# Reshaping a minibinder's interface with a thioesterase domain

A glutamine projected from a helical stretch of the target, a polar landmark beside a patch of leucines and a phenylalanine. The target was a thioesterase domain-containing protein from Mycobacteriales, and its partner was a 71-residue minibinder. All structures and binding outcomes here were predicted by computation, and none was measured.

Target sequence: MNKEQLQQMASGGTELMRLFVPQSPFVRLLGVRIEELTDDEAALRLPWRPELATVEDMVHGGAIAALADMTVMAAAWCGRELPGELRGVTTSLAMEFLQPARAEDLIGRGRPLRRGATLTAREVDIVTASGTHVAKALANYKVG

Starting binder: MSLAEYARKIINELKNQEFDEEEREQKALLLVFIYMAYKKRVEEGKGGSPEILEELKQEIRDVLGDKYDLD

Computed backbone of the complex, before any changes:
Amino acid sequence: MNKEQLQQMASGGTELMRLFVPQSPFVRLLGVRIEELTDDEAALRLPWRPELATVEDMVHGGAIAALADMTVMAAAWCGRELPGELRGVTTSLAMEFLQPARAEDLIGRGRPLRRGATLTAREVDIVTASGTHVAKALANYKVG
Amino acid sequence: MSLAEYARKIINELKNQEFDEEEREQKALLLVFIYMAYKKRVEEGKGGSPEILEELKQEIRDVLGDKYDLD
């Protein structure tokens, strides 16, 4: 996206996430990048690299949980009007680890929900690029 | 933090820290987006201050020059 296209973008939570996510320090540290952000869907990708391993080529459960948390944040903001106060925090995150992931990119996928003013429940699926369901997360995120 | 406070946070980062070209451009784009969001809220009567909006405009020009159309 070039500078002119950015200046033509409407304000909104989805656009905030498109601009903020790549700059977040922990997102950059892990190498997480946007797979797709729309008003209806938030998807983030964690590209595989050996530093993400717990042992051998198995992706660390902590990295999977971090991807889930970041996806929850993106999903909570996507589709919202941009408020006057920019605050948000994950208040709970529960992970179910279903299958190991080995030497593959992971995609966290969550659907934005337009629920009550401050708390939203989110469900995130973590899948490999080949389609294996690695984990499922349930989280609450507070805006404001 | 408010949109205005966040804009000033980014302005201060651009003044006080070193960034490579890509990082600096990413921060600049975020700053302009936040400024435009604040401008929209002021123009629509949803909050904010015309005086602060004008101050931010000048502060952004001080750190980014005339690269972006803020009007």
């Amino acid at each position: 996206m070039n500078k002119e296209q950015l200046q033509q973008m409407a304000s909104g939570g989805t656009e905030l996430m498109r601009l903020f996510v790549p700059q977040s320090p922990f997102v950059r540290l892990l190498g997480v990048r946007i797979e797709e952000l729309t008003d209806d869907e938030a998807a983030l990708r964690l590209p595989w690299r050996p530093e993400l391993a717990t042992v051998e080529d198995m992706v660390h459960g902590g990295a999977i949980a971090a991807l889930a948390d970041m996806t929850v944040m993106a999903a909570a903001w996507c589709g919202r009007e941009l408020p006057g106060e920019l605050r948000g925090v994950t208040t709970s995150l529960a992970m179910e680890f279903l299958q190991p992931a080995r030497a593959e990119d992971l995609i966290g996928r969550g659907r934005p929900l337009r629920r009550g003013a401050t708390l939203t429940a989110r469900e995130v699926d973590i899948v490999t690029a080949s389609g294996t369901h690695v984990a499922k997360a349930l989280a609450n995120y507070k805006v404001g | 933090m408010s949109l205005a406070e966040y804009a000033r946070k980014i302005i201060n980062e651009l003044k006080n820290q070193e960034f490579d070209e890509e990082e600096r451009e990413q921060k600049a784009l975020l700053l302009v987006f936040i400024y435009m969001a604040y401008k929209k809220r002021v123009e629509e009567g949803k909050g904010g201050s015309p005086e602060i909006l004008e101050e931010l405009k000048q502060e952004i020009r001080d750190v980014l020059g005339d690269k972006y159309d803020l009007d």

In the starting model, the binder's second helix ran past that glutamine, target Gln23, and set binder Phe33 among target Leu16, Leu19 and Leu82. The binder's N-terminus and first helix met a target loop carrying Glu85 and Leu86. Each mutant carried substitutions in the binder and was compared with the template, meaning the best design up to that point.

## The second helix and the N-terminal segment

The Glu23→Tyr mutant was predicted to bind more strongly than the starting template. Binder Glu23, early in the second helix, had formed a salt bridge with target Arg28. Tyrosine gave up the charge pairing but still lay against Arg28, while also resting on target Gln23 and hydrogen-bonding to its backbone. Nearby, binder Lys27 took over from Gln26 as a hydrogen-bond partner of that glutamine. A broad ring with a polar tip seemed to suit this surface, and Tyr23 was carried forward.

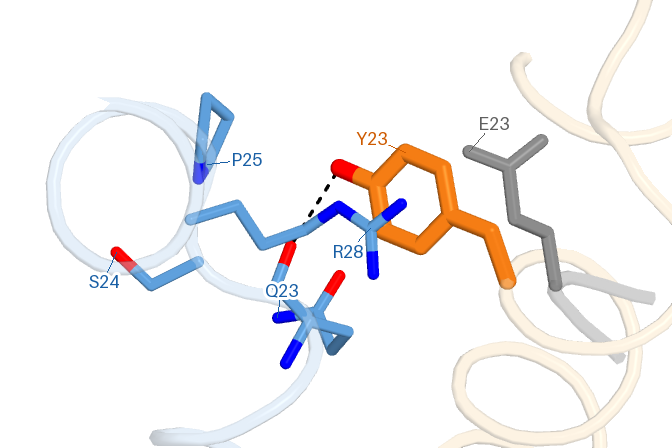
Glu23→Tyr beside target Gln23, Pro25 and Arg28, with the old side chain in gray, the new one in orange and target residues in blue. Dashes in these pictures mark polar contacts in a single prediction; a bond that most other predictions lack is treated as absent in the text.

In the Ser2→Thr mutant, the modelled association was about as strong as in the template. Serine, in the N-terminal loop, had made a backbone hydrogen bond to target Glu85, whereas threonine only grazed target Gly84 and Glu85. A close approach of like charges, binder Glu5 and target Glu85, also disappeared, perhaps offsetting the loss. The template was unchanged.

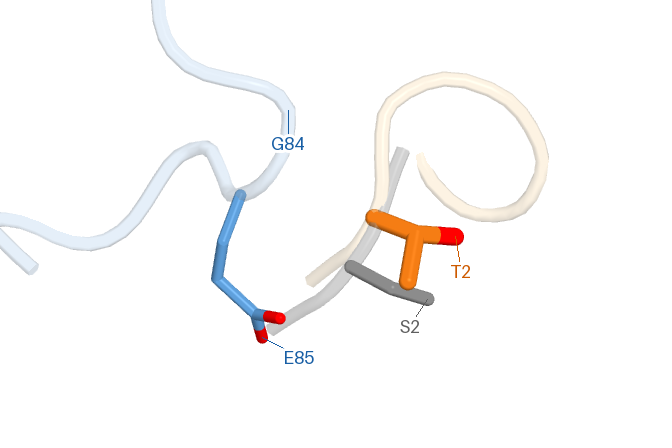
Ser2→Thr near target Gly84 and Glu85.

Leu29→Gln together with Phe33→Met greatly weakened predicted binding. In the second helix, position 29 exchanged a light touch on target Leu19 for contact with target Met1. Methionine at 33 kept target Glu15, Leu16 and Leu19 but traded Gly12 and Leu82 for Met9 and Ala10. A flexible chain may have filled this hydrophobic patch less well than a ring, although the two substitutions could not be judged separately. Neither was kept.

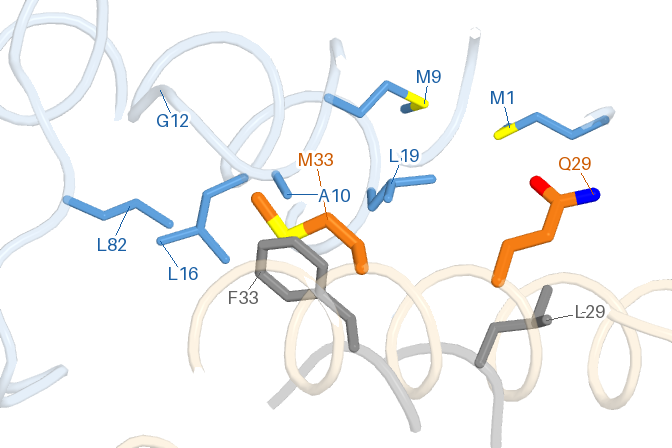
Leu29→Gln and Phe33→Met with target residues including Met1, Leu16, Leu19 and Leu82.

Asp20→Gln with Leu30→His yielded a far looser binder in the prediction, and the pair was dropped. Binder Asp20, in a loop, had only brushed target Arg28, while Leu30 had nestled against target Leu19, Phe20 and Gln23. The mutant could not be placed reliably on the target, so its contacts were unknown. A polar histidine facing a largely oily surface was a plausible but unproven cause.

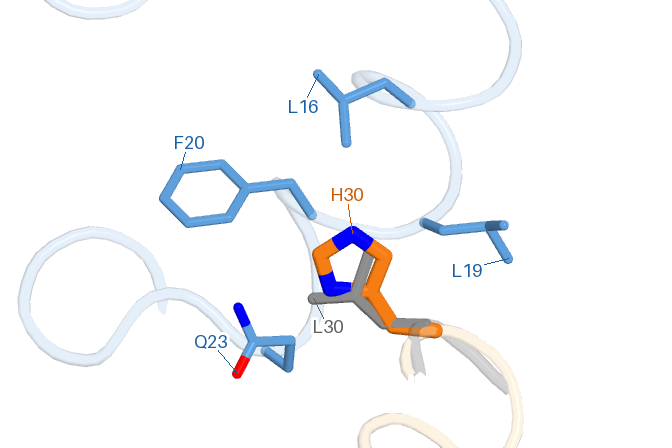
Leu30→His, overlaid on the earlier design's pose, with target Leu16, Leu19, Phe20 and Gln23.

In the first helix, Tyr6→Lys sharply reduced computed binding. Tyrosine had leaned on target Leu86, whereas lysine made only glancing contact with target Phe20 and Leu86. Binder Gln26 also lost its contacts with target Pro22 and Arg28. A slender, charged side chain probably covered the leucine less well than a flat ring, and Tyr6 stayed.

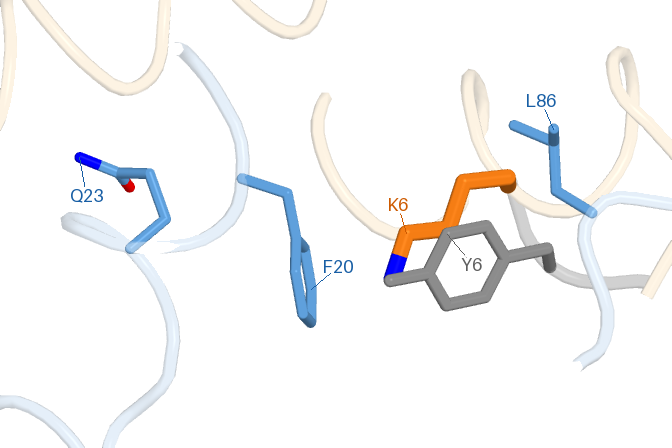
Tyr6→Lys near target Phe20, Gln23 and Leu86.

In the Phe33→Tyr mutant, predicted recognition of the target was poorer. The ring still met target Glu15, Leu16, Leu19 and Leu82, and it gained a hydrogen bond to the backbone of target Gly12, while binder Met1 lost one to target Glu85. A hydroxyl must shed water to enter a hydrophobic site, and the new bond may not have repaid that cost. Phe33 was retained.

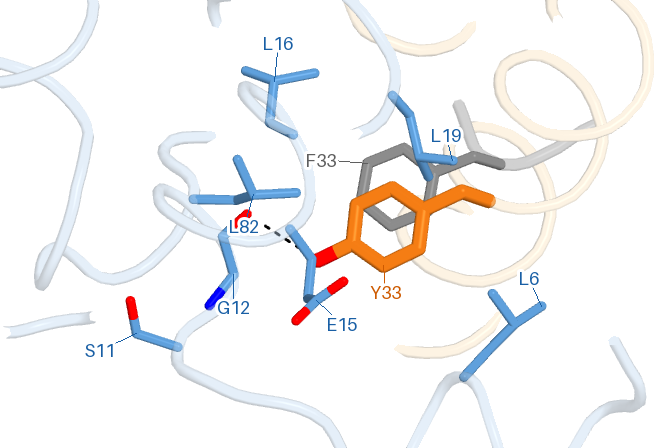
Phe33→Tyr among target Gly12, Glu15, Leu16, Leu19 and Leu82.

The mutant combining Ser2→Thr and Leu29→Lys was predicted to bind more strongly than the template. Threonine again gave up the hydrogen bond to target Glu85, and binder Glu5 again ceased to crowd that like charge. Lysine, like leucine before it, merely skimmed target Leu19. Since Ser2→Thr alone had made little difference, Lys29 was the likelier contributor, but the contacts did not explain the gain. Both substitutions entered the template.

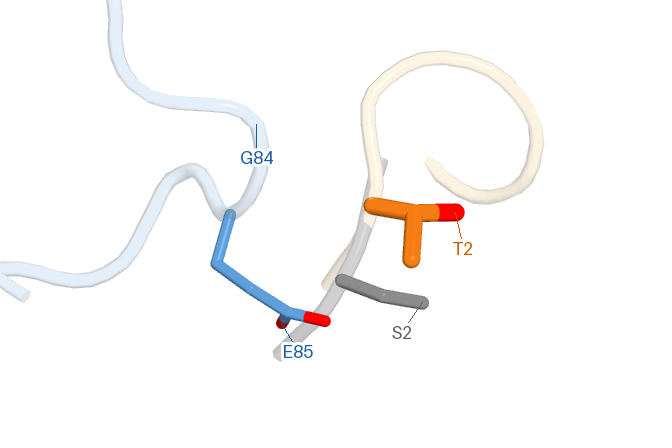
Ser2→Thr beside target Gly84 and Glu85.

With Tyr23→Glu and Met36→Leu, both in the second helix, the modelled association was much weaker than in the template. Glutamate recovered the salt bridge to target Arg28 but surrendered tyrosine's hold on target Gln23. Position 36 went from faint contact with target Ala10 to resting against target Leu6. The result agreed with the earlier preference for Tyr23, though Leu36 may have shared the blame. Both were discarded.

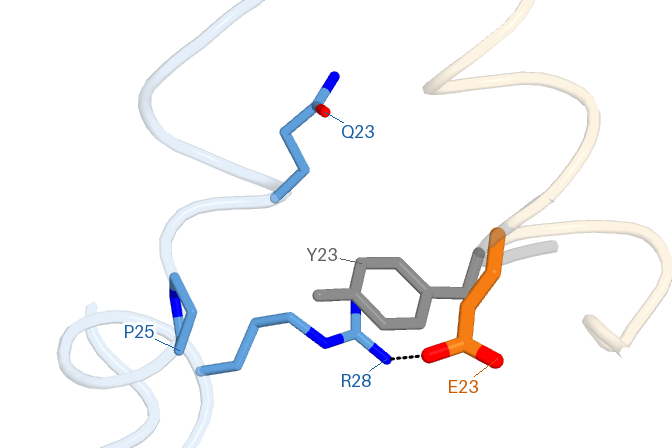
Tyr23→Glu with target Gln23, Pro25 and Arg28.

Phe33→Val severely weakened predicted binding. In this template, phenylalanine reached target Met9, Ala10, Glu15, Leu16, Leu19 and Leu82, of which valine kept only Met9, Ala10 and Leu19. Binder Leu30 also lost contact with target Phe20. Valine is hydrophobic but short and ill suited to helices, and it apparently could not span the patch. Phe33 remained.

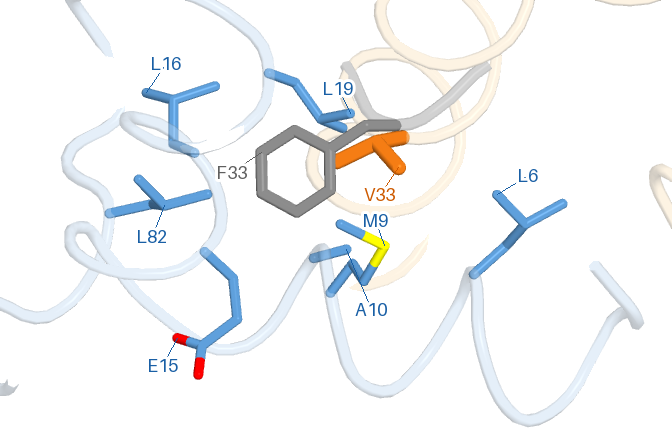
Phe33→Val among target Met9, Ala10, Glu15, Leu16, Leu19 and Leu82.

## Around target Pro22 and the Leu82–Leu86 loop

Gln26→Leu yielded a binder expected to hold the target more tightly. Glutamine, in the second helix, had lain against target Pro22 and hydrogen-bonded to target Arg28. Leucine kept only the proline contact. Exposed hydrogen bonds often earn little because water competes for them, so a nonpolar partner for the proline ring may have been worth more. Leu26 was carried forward.

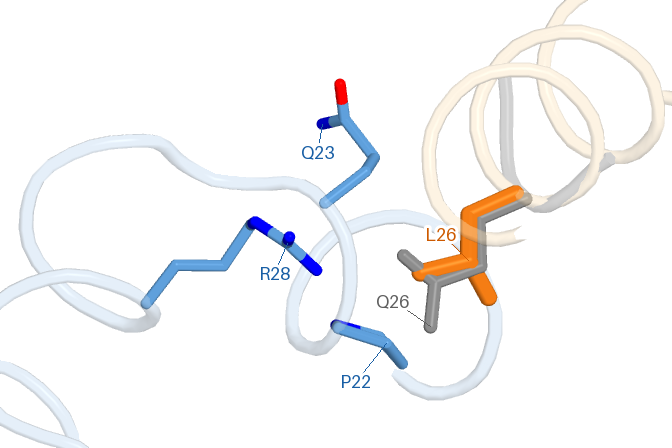
Gln26→Leu beside target Pro22, Gln23 and Arg28.

At the start of the first helix, Leu3→Phe boosted computed binding. Leucine had engaged only target Leu86, while phenylalanine extended across the target loop to Leu82 and Gly84 as well. Binder Ile34 also settled against target Leu86. The larger, flatter side chain appeared to cover the loop more completely, and Phe3 joined the template.

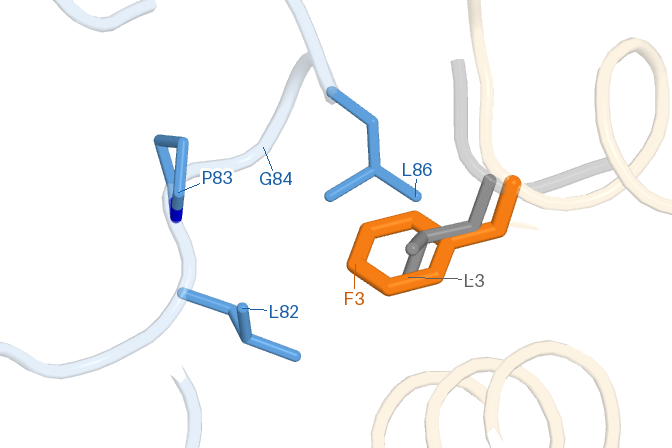
Leu3→Phe with target Leu82, Pro83, Gly84 and Leu86.

In the Ile34→Tyr mutant, predicted recognition was far poorer. This second-helix position kept its contact with target Leu86 and added target Leu16, and binder Tyr6 gained a hydrogen bond to the Leu86 backbone. However, binder Phe3 lost target Gly84, and binder Phe33 shifted from target Gly12 toward Met9 and Ala10. The bulky tyrosine may have won its contacts by displacing well-seated neighbours, so Ile34 was kept.

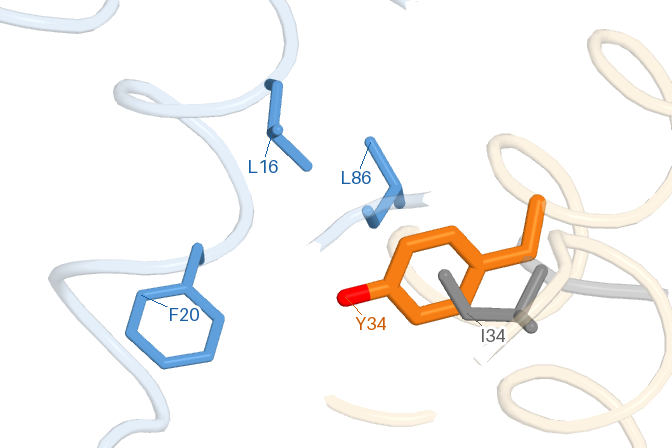
Ile34→Tyr near target Leu16, Phe20 and Leu86.

The mutant carrying Phe3→Leu and Arg41→Lys was predicted to bind less strongly than the template. Leucine withdrew from target Leu82 and Gly84, and binder Ile34 lost target Leu86, reversing the changes seen with Phe3. Arg41, late in the second helix, had brushed target Leu82, Pro83 and Gly84, but lysine found no consistent partner. Losing the ring could have accounted for the decline, leaving lysine's share uncertain. Neither was adopted.

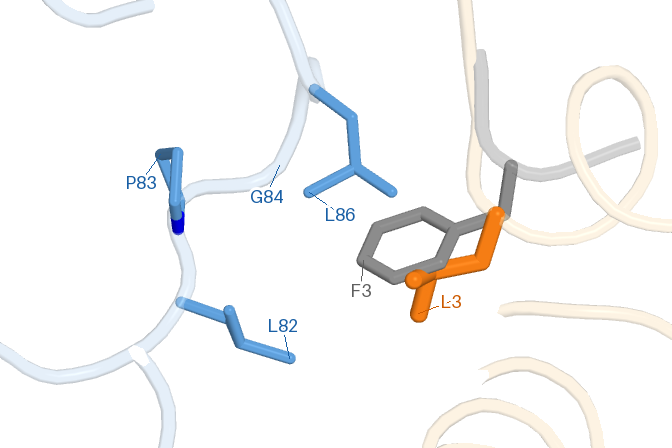
Phe3→Leu beside target Leu82, Pro83, Gly84 and Leu86.

## The face toward target Gln23 and Leu19

In the Tyr23→Phe mutant, the modelled association was much weaker than in the template. Phenylalanine still lay against target Arg28, but both the packing against target Gln23 and the hydrogen bond to its backbone vanished. Because only a hydroxyl had been removed, that group probably anchored the ring, and Tyr23 stayed. The same group had been unwelcome at binder position 33, showing how much its value depended on its surroundings.

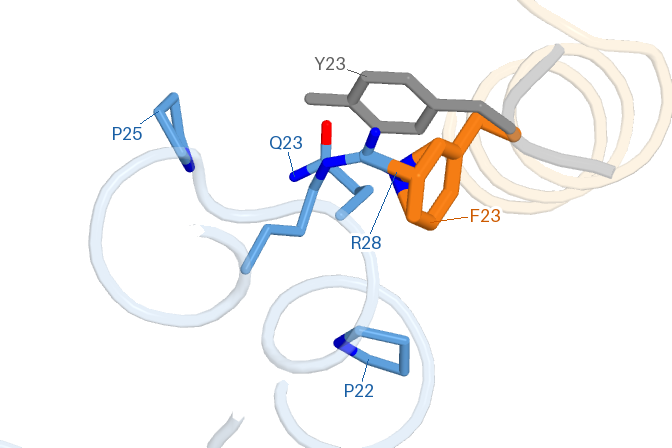
Tyr23→Phe with target Pro22, Gln23, Pro25 and Arg28.

Lys27→His together with Arg41→His weakened predicted binding. Histidine at 27 preserved the hydrogen bond to target Gln23, while histidine at 41 lost arginine's light contacts with the target loop. Both replaced a long, positive side chain with a shorter, mostly neutral one. Reach or charge may have mattered, but the contacts did not single out a cause. The template stood.

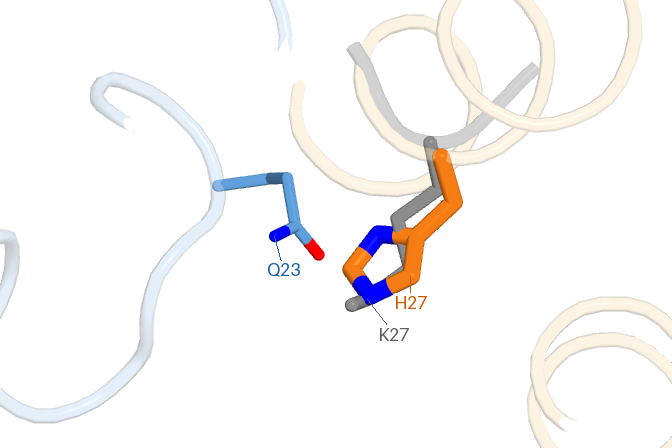
Lys27→His beside target Gln23.

Lys29→Leu yielded a looser binder in the prediction. Lysine had skimmed target Leu19, and leucine added only faint contacts with target Met1 and Leu6, while binder Phe33 exchanged target Gly12 for Met9. This reversal isolated position 29 and supported crediting Lys29 for the earlier gain. A charged residue may have suited this marginal, presumably water-exposed spot, although no direct contact explained the preference. Lys29 was retained.

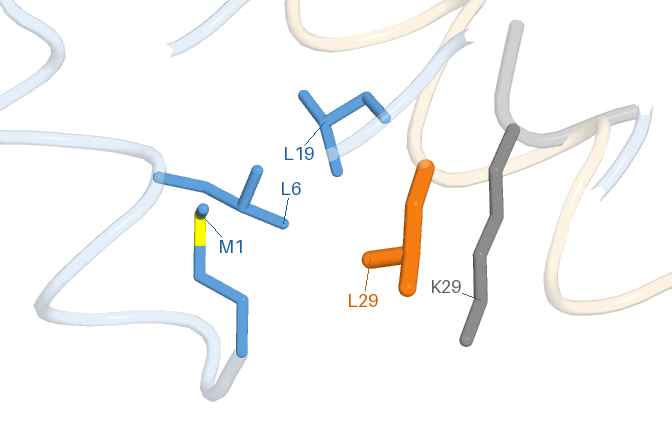
Lys29→Leu near target Met1, Leu6 and Leu19.

## Beside target Leu82

In the second helix, Ala37→Leu greatly reduced computed binding. Alanine had just reached target Leu82, and leucine pressed against it. Meanwhile, binder Phe3 lost target Leu82 and Gly84, and binder Met1 lost its hydrogen bond to target Glu85. The larger side chain seemed to compete with Phe3 for the same surface, and it was not kept.

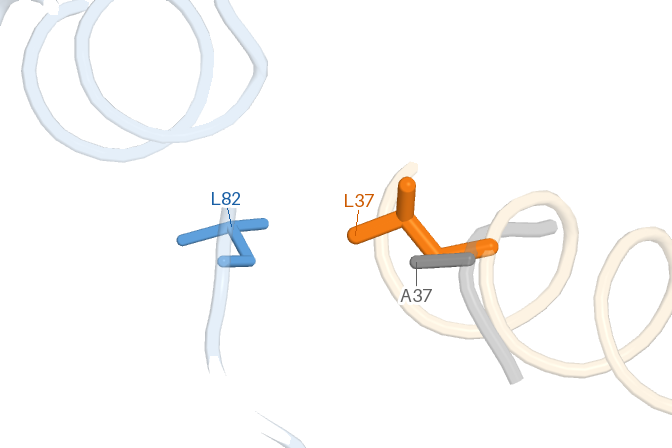
Ala37→Leu next to target Leu82.

In the Ala37→Ser mutant, predicted recognition was essentially intact. Serine touched target Leu82 as lightly as alanine had, and no other contacts changed. Set beside the leucine result, this suggested that small size mattered more here than polarity. With no clear gain, the template kept Ala37.

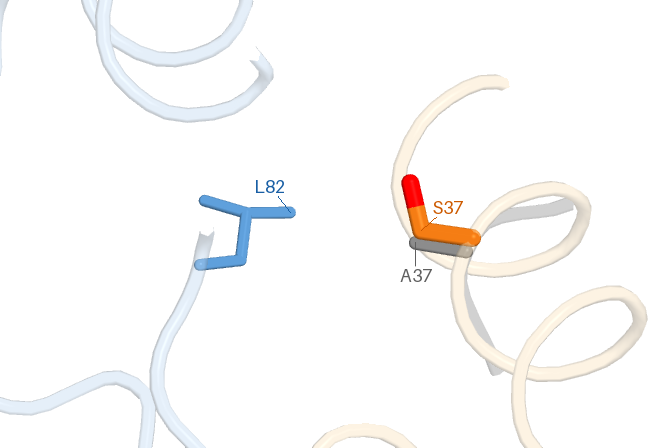
Ala37→Ser next to target Leu82.

The Phe3→Val mutant was predicted to bind less strongly than the template. Valine held target Leu86 but fell short of Leu82 and Gly84, and binder Ile34 again lost its Leu86 contact. A new hydrogen bond from binder Arg41 to the backbone of target Pro83 evidently did not compensate. Like leucine, valine appeared too small to cover the loop, and Phe3 stayed.

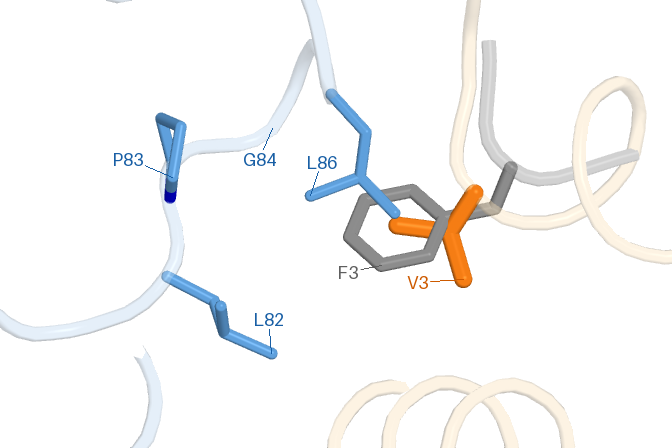
Phe3→Val with target Leu82, Pro83, Gly84 and Leu86.

## The interface as a whole

The best design overall carried Ser2→Thr, Leu3→Phe, Glu23→Tyr, Gln26→Leu and Leu29→Lys. It was predicted to bind far more strongly than the starting binder, and its interface was modelled with confidence.

Final binder: MTFAEYARKIINELKNQEFDEEYRELKAKLLVFIYMAYKKRVEEGKGGSPEILEELKQEIRDVLGDKYDLD

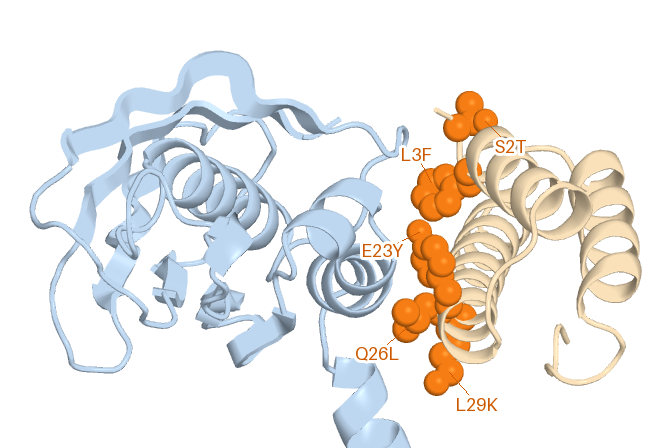
The whole final complex, with the target in pale blue, the binder in pale orange and side chains that differ from the start as orange spheres.

The predictions favored a binder that placed aromatic rings on three parts of the target. At target Gln23 and Arg28, they preferred tyrosine at binder position 23, apparently for a hydroxyl that reached the target backbone. In the patch formed by target Leu16, Leu19 and Leu82, they preferred phenylalanine at binder position 33 over tyrosine or valine. Along the target loop from Leu82 to Leu86, they preferred phenylalanine at binder position 3 over smaller aliphatic residues, and tyrosine at 6 over lysine.

Around those rings, the favored binder had a nonpolar Leu26 against target Pro22, a charged Lys29 at the margin, a moderately sized Ile34 and a small alanine or serine at 37. It also kept Lys27 bonded to target Gln23 and Leu30 against target Leu19 and Phe20, although these, like binder Arg41, were changed only in paired substitutions.

The predictions argued against shrinking the rings, removing the hydroxyl at binder position 23 or adding one at 33. They also argued against extra bulk at 34 or 37, where new contacts came at the expense of those that neighbouring rings already made.